Client: The site on this Kribbella NUDIX hydrolase is rich in alanine, proline and other nonpolar residues, with acidic groups alongside. How does a small helical binder satisfy both kinds of chemistry?

Target: MTDTPSALRHPGAADGERPRARHEYGVRIGAGAVLRPGATAAVLDGERLLLTRRSDNGEWCLPGGGIDPGERPAETAEREVLEETGLTVRATELLGVYSDPDIVVVYPDGNRVQILGVLFRAEIVAGTAGVSDEVTEIGWFTAAEAAELPVIANHVPLLPTAYGLAGPYFNRPA

Starting minibinder: MENKSPIEKKFYKLAILQKLKFAMKHEVEGINEEKARALIKKEYELYKKQFGELPDLEEIYKEARK

Predicted complex (target, then binder):
């Protein structure tokens, strides 16, 4: 029996891919969850915002993910855009902080997480956006178009700020 | 104005709608009104602060039932 390299093709999204995570809602259910840091990027090309479709459930989101130990949050946003889309970007501005205690992300391993996220404006430096193993589709959308998309719940409130239609996002009512 | 206000309102309403759809998914015969109000309280107050008016909750509930 010879040693065979295992550089196999990925089965793609058709692997019966279980969702990376699902959302649960309830008044302050995050009190029972672990708080996890994340970072996201708002990348504009003209009036169009970059969104990715990261799961089989058909929902769209801002590029982003968990902050790894050893990273600054801006670096996470830049890395996630590169990993998800192939674009090299530079974070240039802090746009907001978001954490909704009424939303818990439940991962396949059973971990229950309230996201503490940081949103950055990021500008394209190089590259051409394309899909990756983690996303099934990418797109550039005007605000009017994005308002008709199924965007994940944690990111919907960020979109006015991401488009520059509102000031910094804080999750704070008057 | 770039039509800021109408589009911005739509995103705030969408945030309310997503929470209401979740509440309806977990109720046998429709939305439990008390739980739904508690769940959307923050989004409702954010809408009021941002626009100086109340969101049309009847319209949003109607959409959530679809």

Consultant: The structures and binding effects here are all inferred by computation, not observed. The binder's first helix runs from target A143 toward Y25, and its second reaches target G26 and P173. Each round alters the best design so far, the reference.

Client: How does the variant with K10Y, A15L, K19V and F22W fare?

Consultant: It is predicted to fare worse. No reliable placement emerges. Binder K10 paired with target E148, and K19 with D100 and D102. Uncharged replacements cannot form those salt bridges, though the enlarged positions 15 and 22 could also contribute.

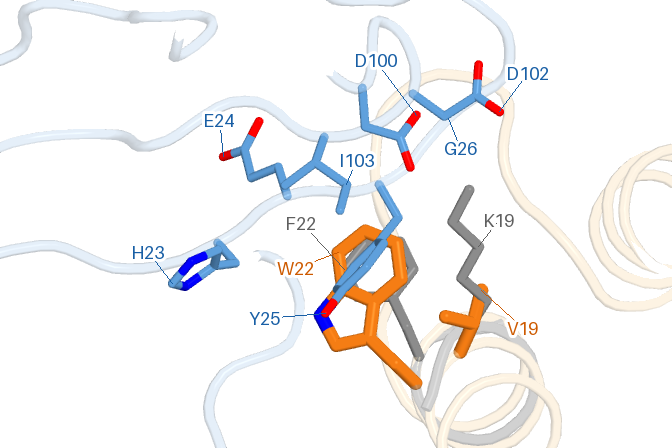
K19V and F22W overlaid on the earlier pose near target Y25, D100 and D102, with old side chains gray, new ones orange and target residues blue. The close-ups each come from a single predicted structure, whose polar contacts are dashed; some don't hold up in repeat predictions, and the text doesn't count them.

Client: How would binding shift with L14A?

Consultant: It would likely weaken. Leucine only grazed target A147 and V156, yet the alanine variant has no dependable pose. Perhaps even marginal nonpolar cover matters here.

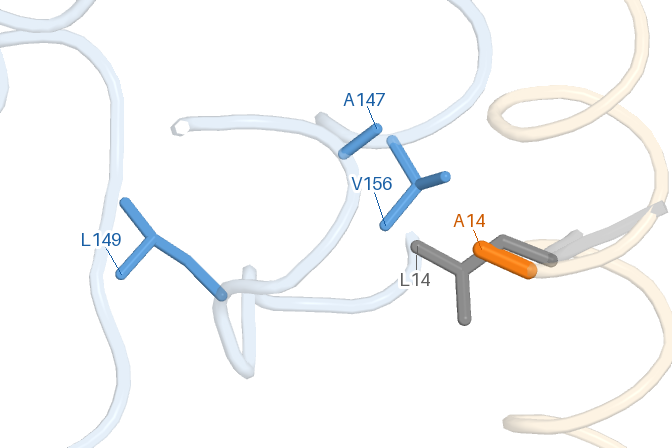
L14A beside target A147, L149 and V156.

Client: Do K4L, F11L, F22Q and K49D raise binding?

Consultant: No, they lower predicted binding. The placement becomes uncertain. Binder F11 lay against target A143, A146, A147, L159 and P160, a patch leucine may fill less well, but the other substitutions also alter contacting residues.

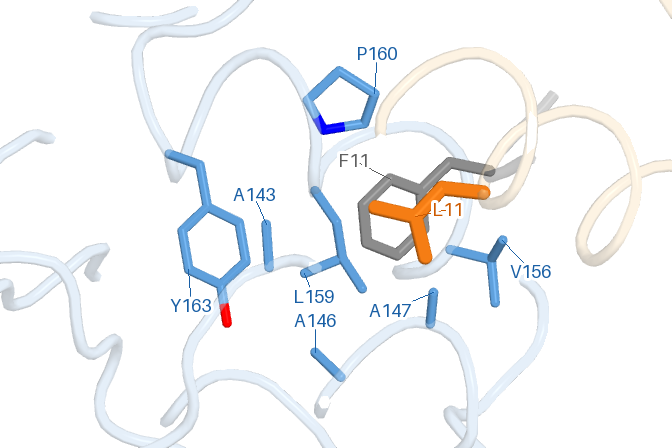
F11L overlaid on the earlier pose, near target A143, L159 and P160.

Client: How does K49L compare with the reference?

Consultant: It fares about equally in the prediction. This second-helix position trades target A174 for P173, apparently an even exchange, and the reference stays.

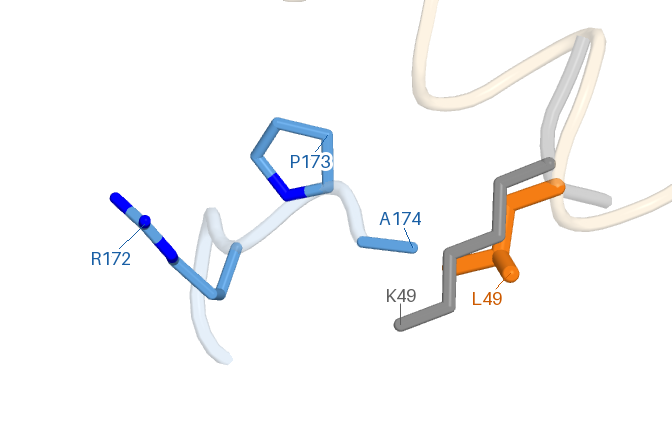
K49L beside target R172, P173 and A174.

Client: What would I7A, L14P, F22H and K49R do?

Consultant: Binding would likely weaken. The model cannot place this variant with confidence. Alanine shortens the side chain that met target A143 and A144, and proline may disrupt the first helix, but neither is tested alone.

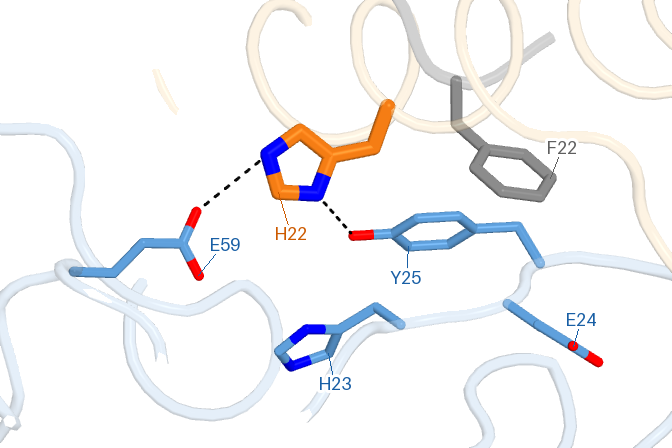
F22H near target H23, E24 and Y25.

Client: Does K19L raise binding?

Consultant: No, it is predicted to lower it. No trustworthy pose remains. Leucine might still meet target Y25 and I103, but cannot pair with D100 and D102. That suggests the charge matters, consistent with the earlier variant containing K19V.

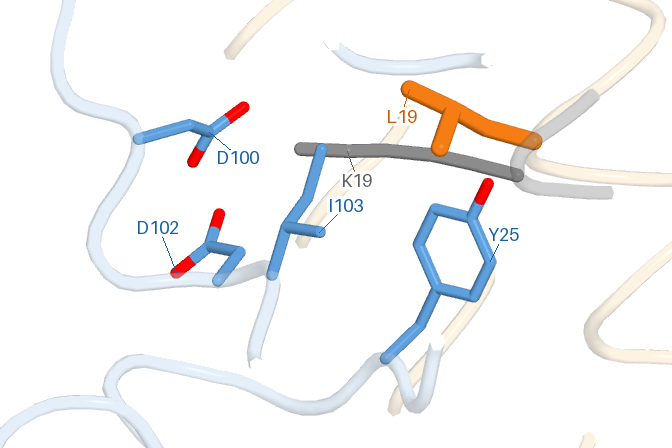
K19L overlaid on the earlier pose, near target D100, D102 and I103.

Client: How does K4M fare?

Consultant: Far better in the prediction, and it becomes the reference. This loop position loses target L165, and methionine finds no lasting partner. Binder E8 moves from target P160 to L165, and A15 settles against V156 and P157, while K19 loses Y25 and F22 loses E24. The helix may seat better, but methionine's own contacts don't explain the gain.

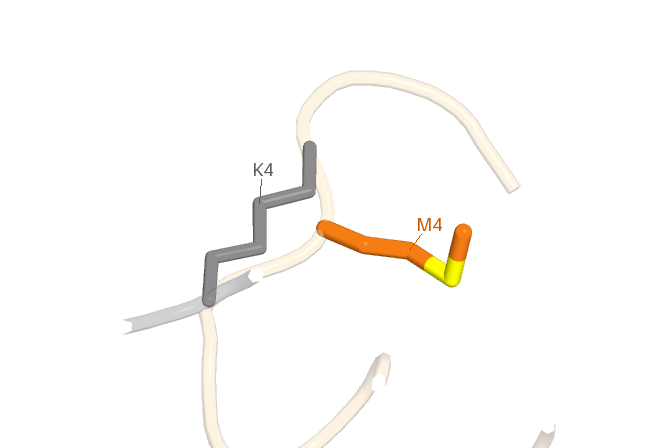
K4M with the old binder overlaid on the new pose, and no target residue near enough to draw.

Client: How would binding shift with I7M, F11K, Y12E and A15L?

Consultant: It would likely weaken sharply. No convincing arrangement appears. Binder F11 and Y12 both rested on target P160, so the substitutions bring charges to a nonpolar surface. Leucine may also crowd target V156 and P157.

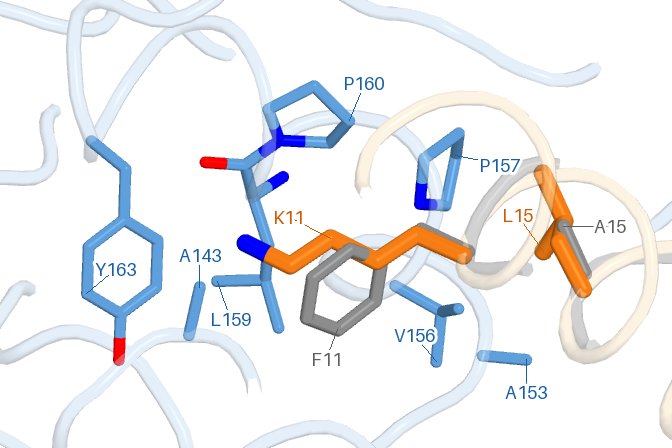
F11K and A15L overlaid on the earlier pose, near target V156, P157 and P160.

Client: Do E8K, L14R, Q18L and N32T raise binding?

Consultant: No, predicted binding falls steeply. The binder shifts, with K8 hydrogen-bonding to the target backbone at L165, and R14 at A147 and L149. But position 18 loses its bonds to the backbone of target V151 and A153, position 32 loses target E24, and binder K35 leaves target G26, V27 and I29. The new bonds apparently cannot compensate.

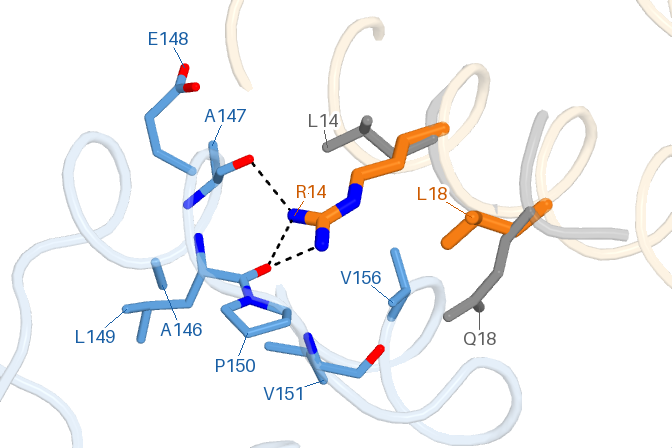
L14R and Q18L near target A147, L149, V151 and V156.

Client: How does the variant with I7E, K10R, F11E and F22N fare?

Consultant: Far worse, by prediction. Its position on the target is unresolved. Binder I7 and F11 shared target A143, and covering that nonpolar region with glutamates would plausibly cost them water without supplying partners.

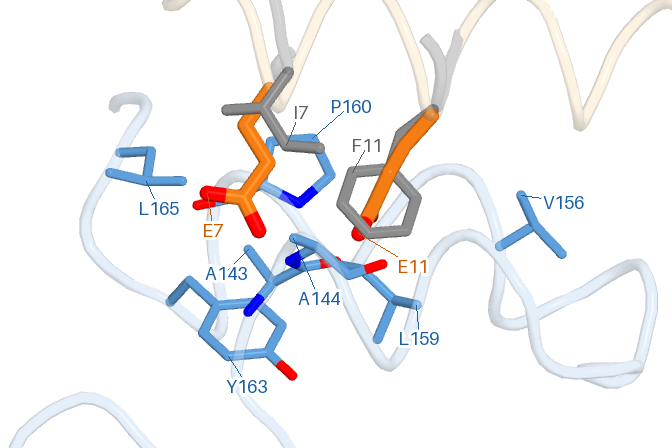
F11E and I7E overlaid on the earlier pose, near target A143, L159 and P160.

Client: What would E8K, Q18E, A23L and Q50E do?

Consultant: Binding would likely drop a long way. There is no reliable pose. Binder Q18 bonded to the target backbone, and glutamate lacks its amide donor. That is one candidate cause among several.

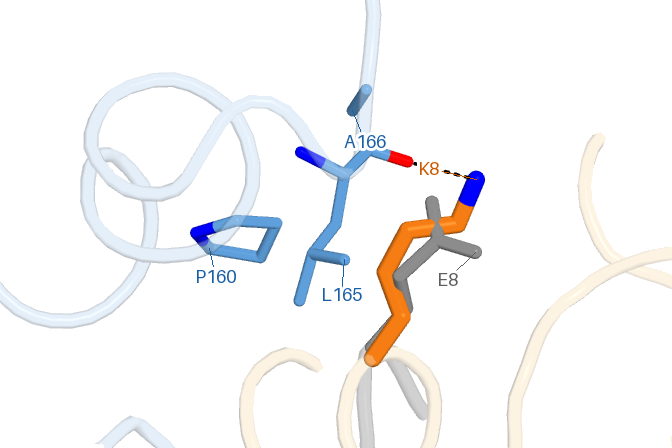
E8K beside target P160, L165 and A166.

Client: Do Y12Q, A15I, F22N and L39I raise binding?

Consultant: No, the model has it falling greatly. Binder I15 keeps target V156 and P157, and N22 adds a hydrogen bond to Y25. However, position 12 loses target P160, position 39 loses Y25, and the unchanged binder K19 loses both salt bridges. Damage can evidently extend beyond the substituted positions.

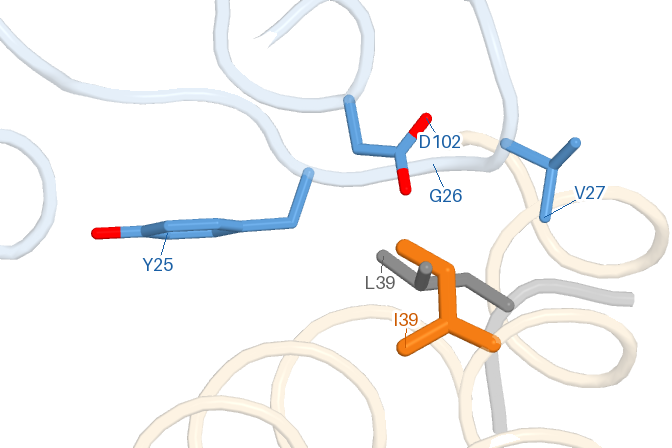
L39I beside target Y25, G26, V27 and D102.

Client: How does the variant with E8R, F11L, F22M and L39A fare?

Consultant: It is predicted to fare far worse. Binder R8 bonds to the backbone of target L165, and M22 adds A153. But L11 no longer reaches target A143 or A146, and A39 retains only G26, losing Y25, V27 and D102. Thinner packing on both helices may outweigh the additions.

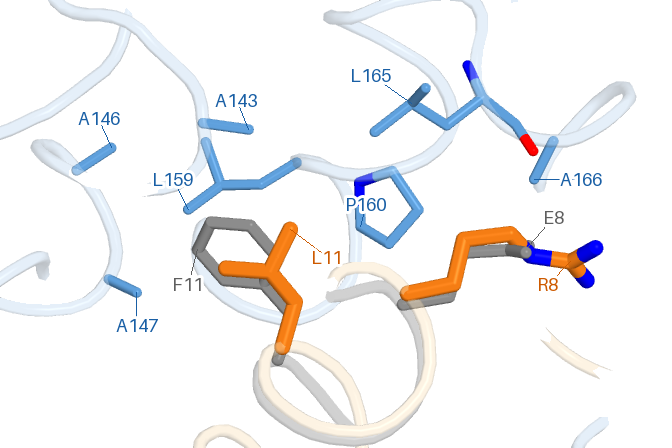
F11L and E8R near target A143, A146, P160 and L165.

Client: How would binding shift with H26N?

Consultant: It would likely weaken greatly. The variant has no credible placement. Binder H26, on the first helix, lay against target E24 and Y25 and bonded to the Y25 backbone. Asparagine can form hydrogen bonds too, so the ring's reach or shape probably matters.

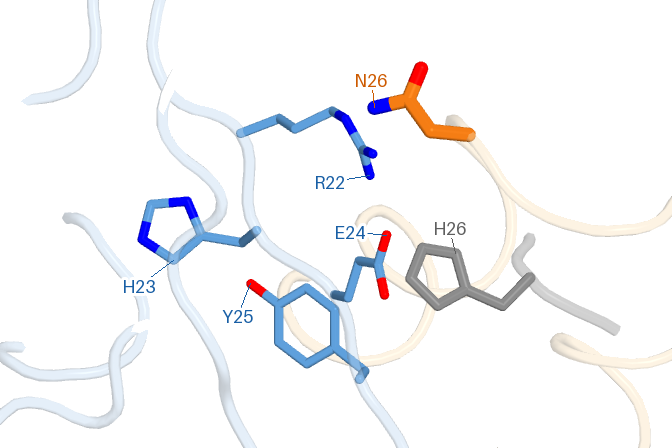
H26N overlaid on the earlier pose, near target E24 and Y25.

Client: Do I7W, F11R, A15N and K42Y raise binding?

Consultant: No, expected binding is much lower. The pose is uncertain. Arginine and asparagine bring polar groups to the nonpolar patch, tryptophan adds bulk by target A143, and tyrosine removes binder K42's salt bridge with target D102. Their effects can't be separated.

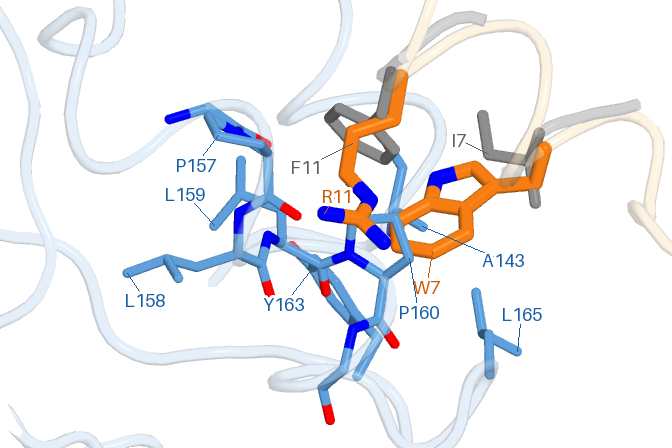
F11R and I7W overlaid on the earlier pose, near target A143, L159 and P160.

Client: How does the variant with M4K, L14F, F22N and Q50Y fare?

Consultant: It is predicted to fare better, and becomes the reference. Binder F14 adds target V156 to A147, and N22 hydrogen-bonds to Y25. Binder Y50 rests on target P173 and bonds to its backbone, where glutamine only brushed A174. Binder K4 and Y12 also meet P173, though K19 and K42 now lie near the like-charged target R172. No substitution earns sole credit, and F22N also appeared in losing variants.

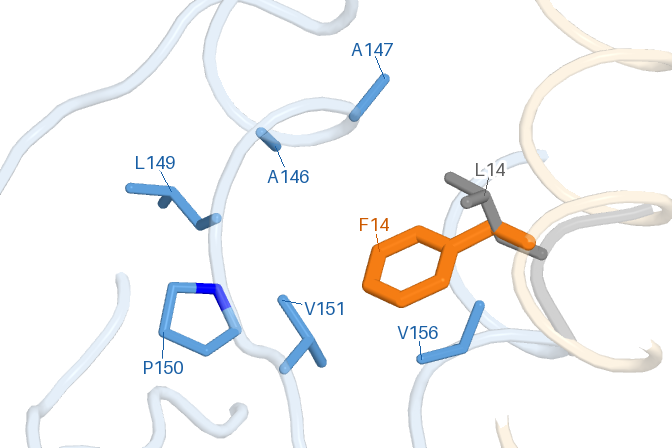
L14F near target A147, L149 and V156.

Client: Which design is best overall?

Consultant: That one, predicted to bind far better than the start, with a confidently modelled interface. Position 4 is lysine again, leaving L14F, F22N and Q50Y as the net substitutions.

Final binder: MENKSPIEKKFYKFAILQKLKNAMKHEVEGINEEKARALIKKEYELYKKYFGELPDLEEIYKEARK

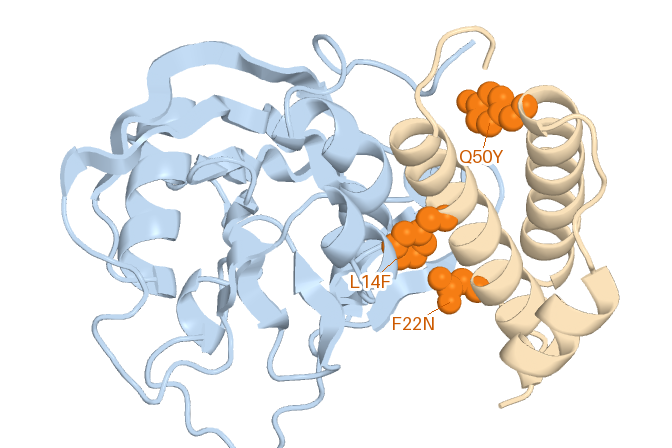
The final complex, with the target pale blue, the binder pale orange and side chains differing from the start as orange spheres.

Client: What does this target want from a binder?

Consultant: The predictions favor nonpolar cover from target A143 to P160, supplied by binder I7, F11, Y12, F14 and a small A15. Around it they favor lysines at 10, 19 and 42 facing target acids, Q18 and N22 as hydrogen-bond partners, H26 and L39 against target Y25, and Y50 on target P173.

Single substitutions argue most directly against shrinking position 14, removing the charge at 19 or swapping H26 for asparagine. Combined ones suggest avoiding charges on the nonpolar patch, smaller side chains at 11 and 39, and loss of the amide at 18.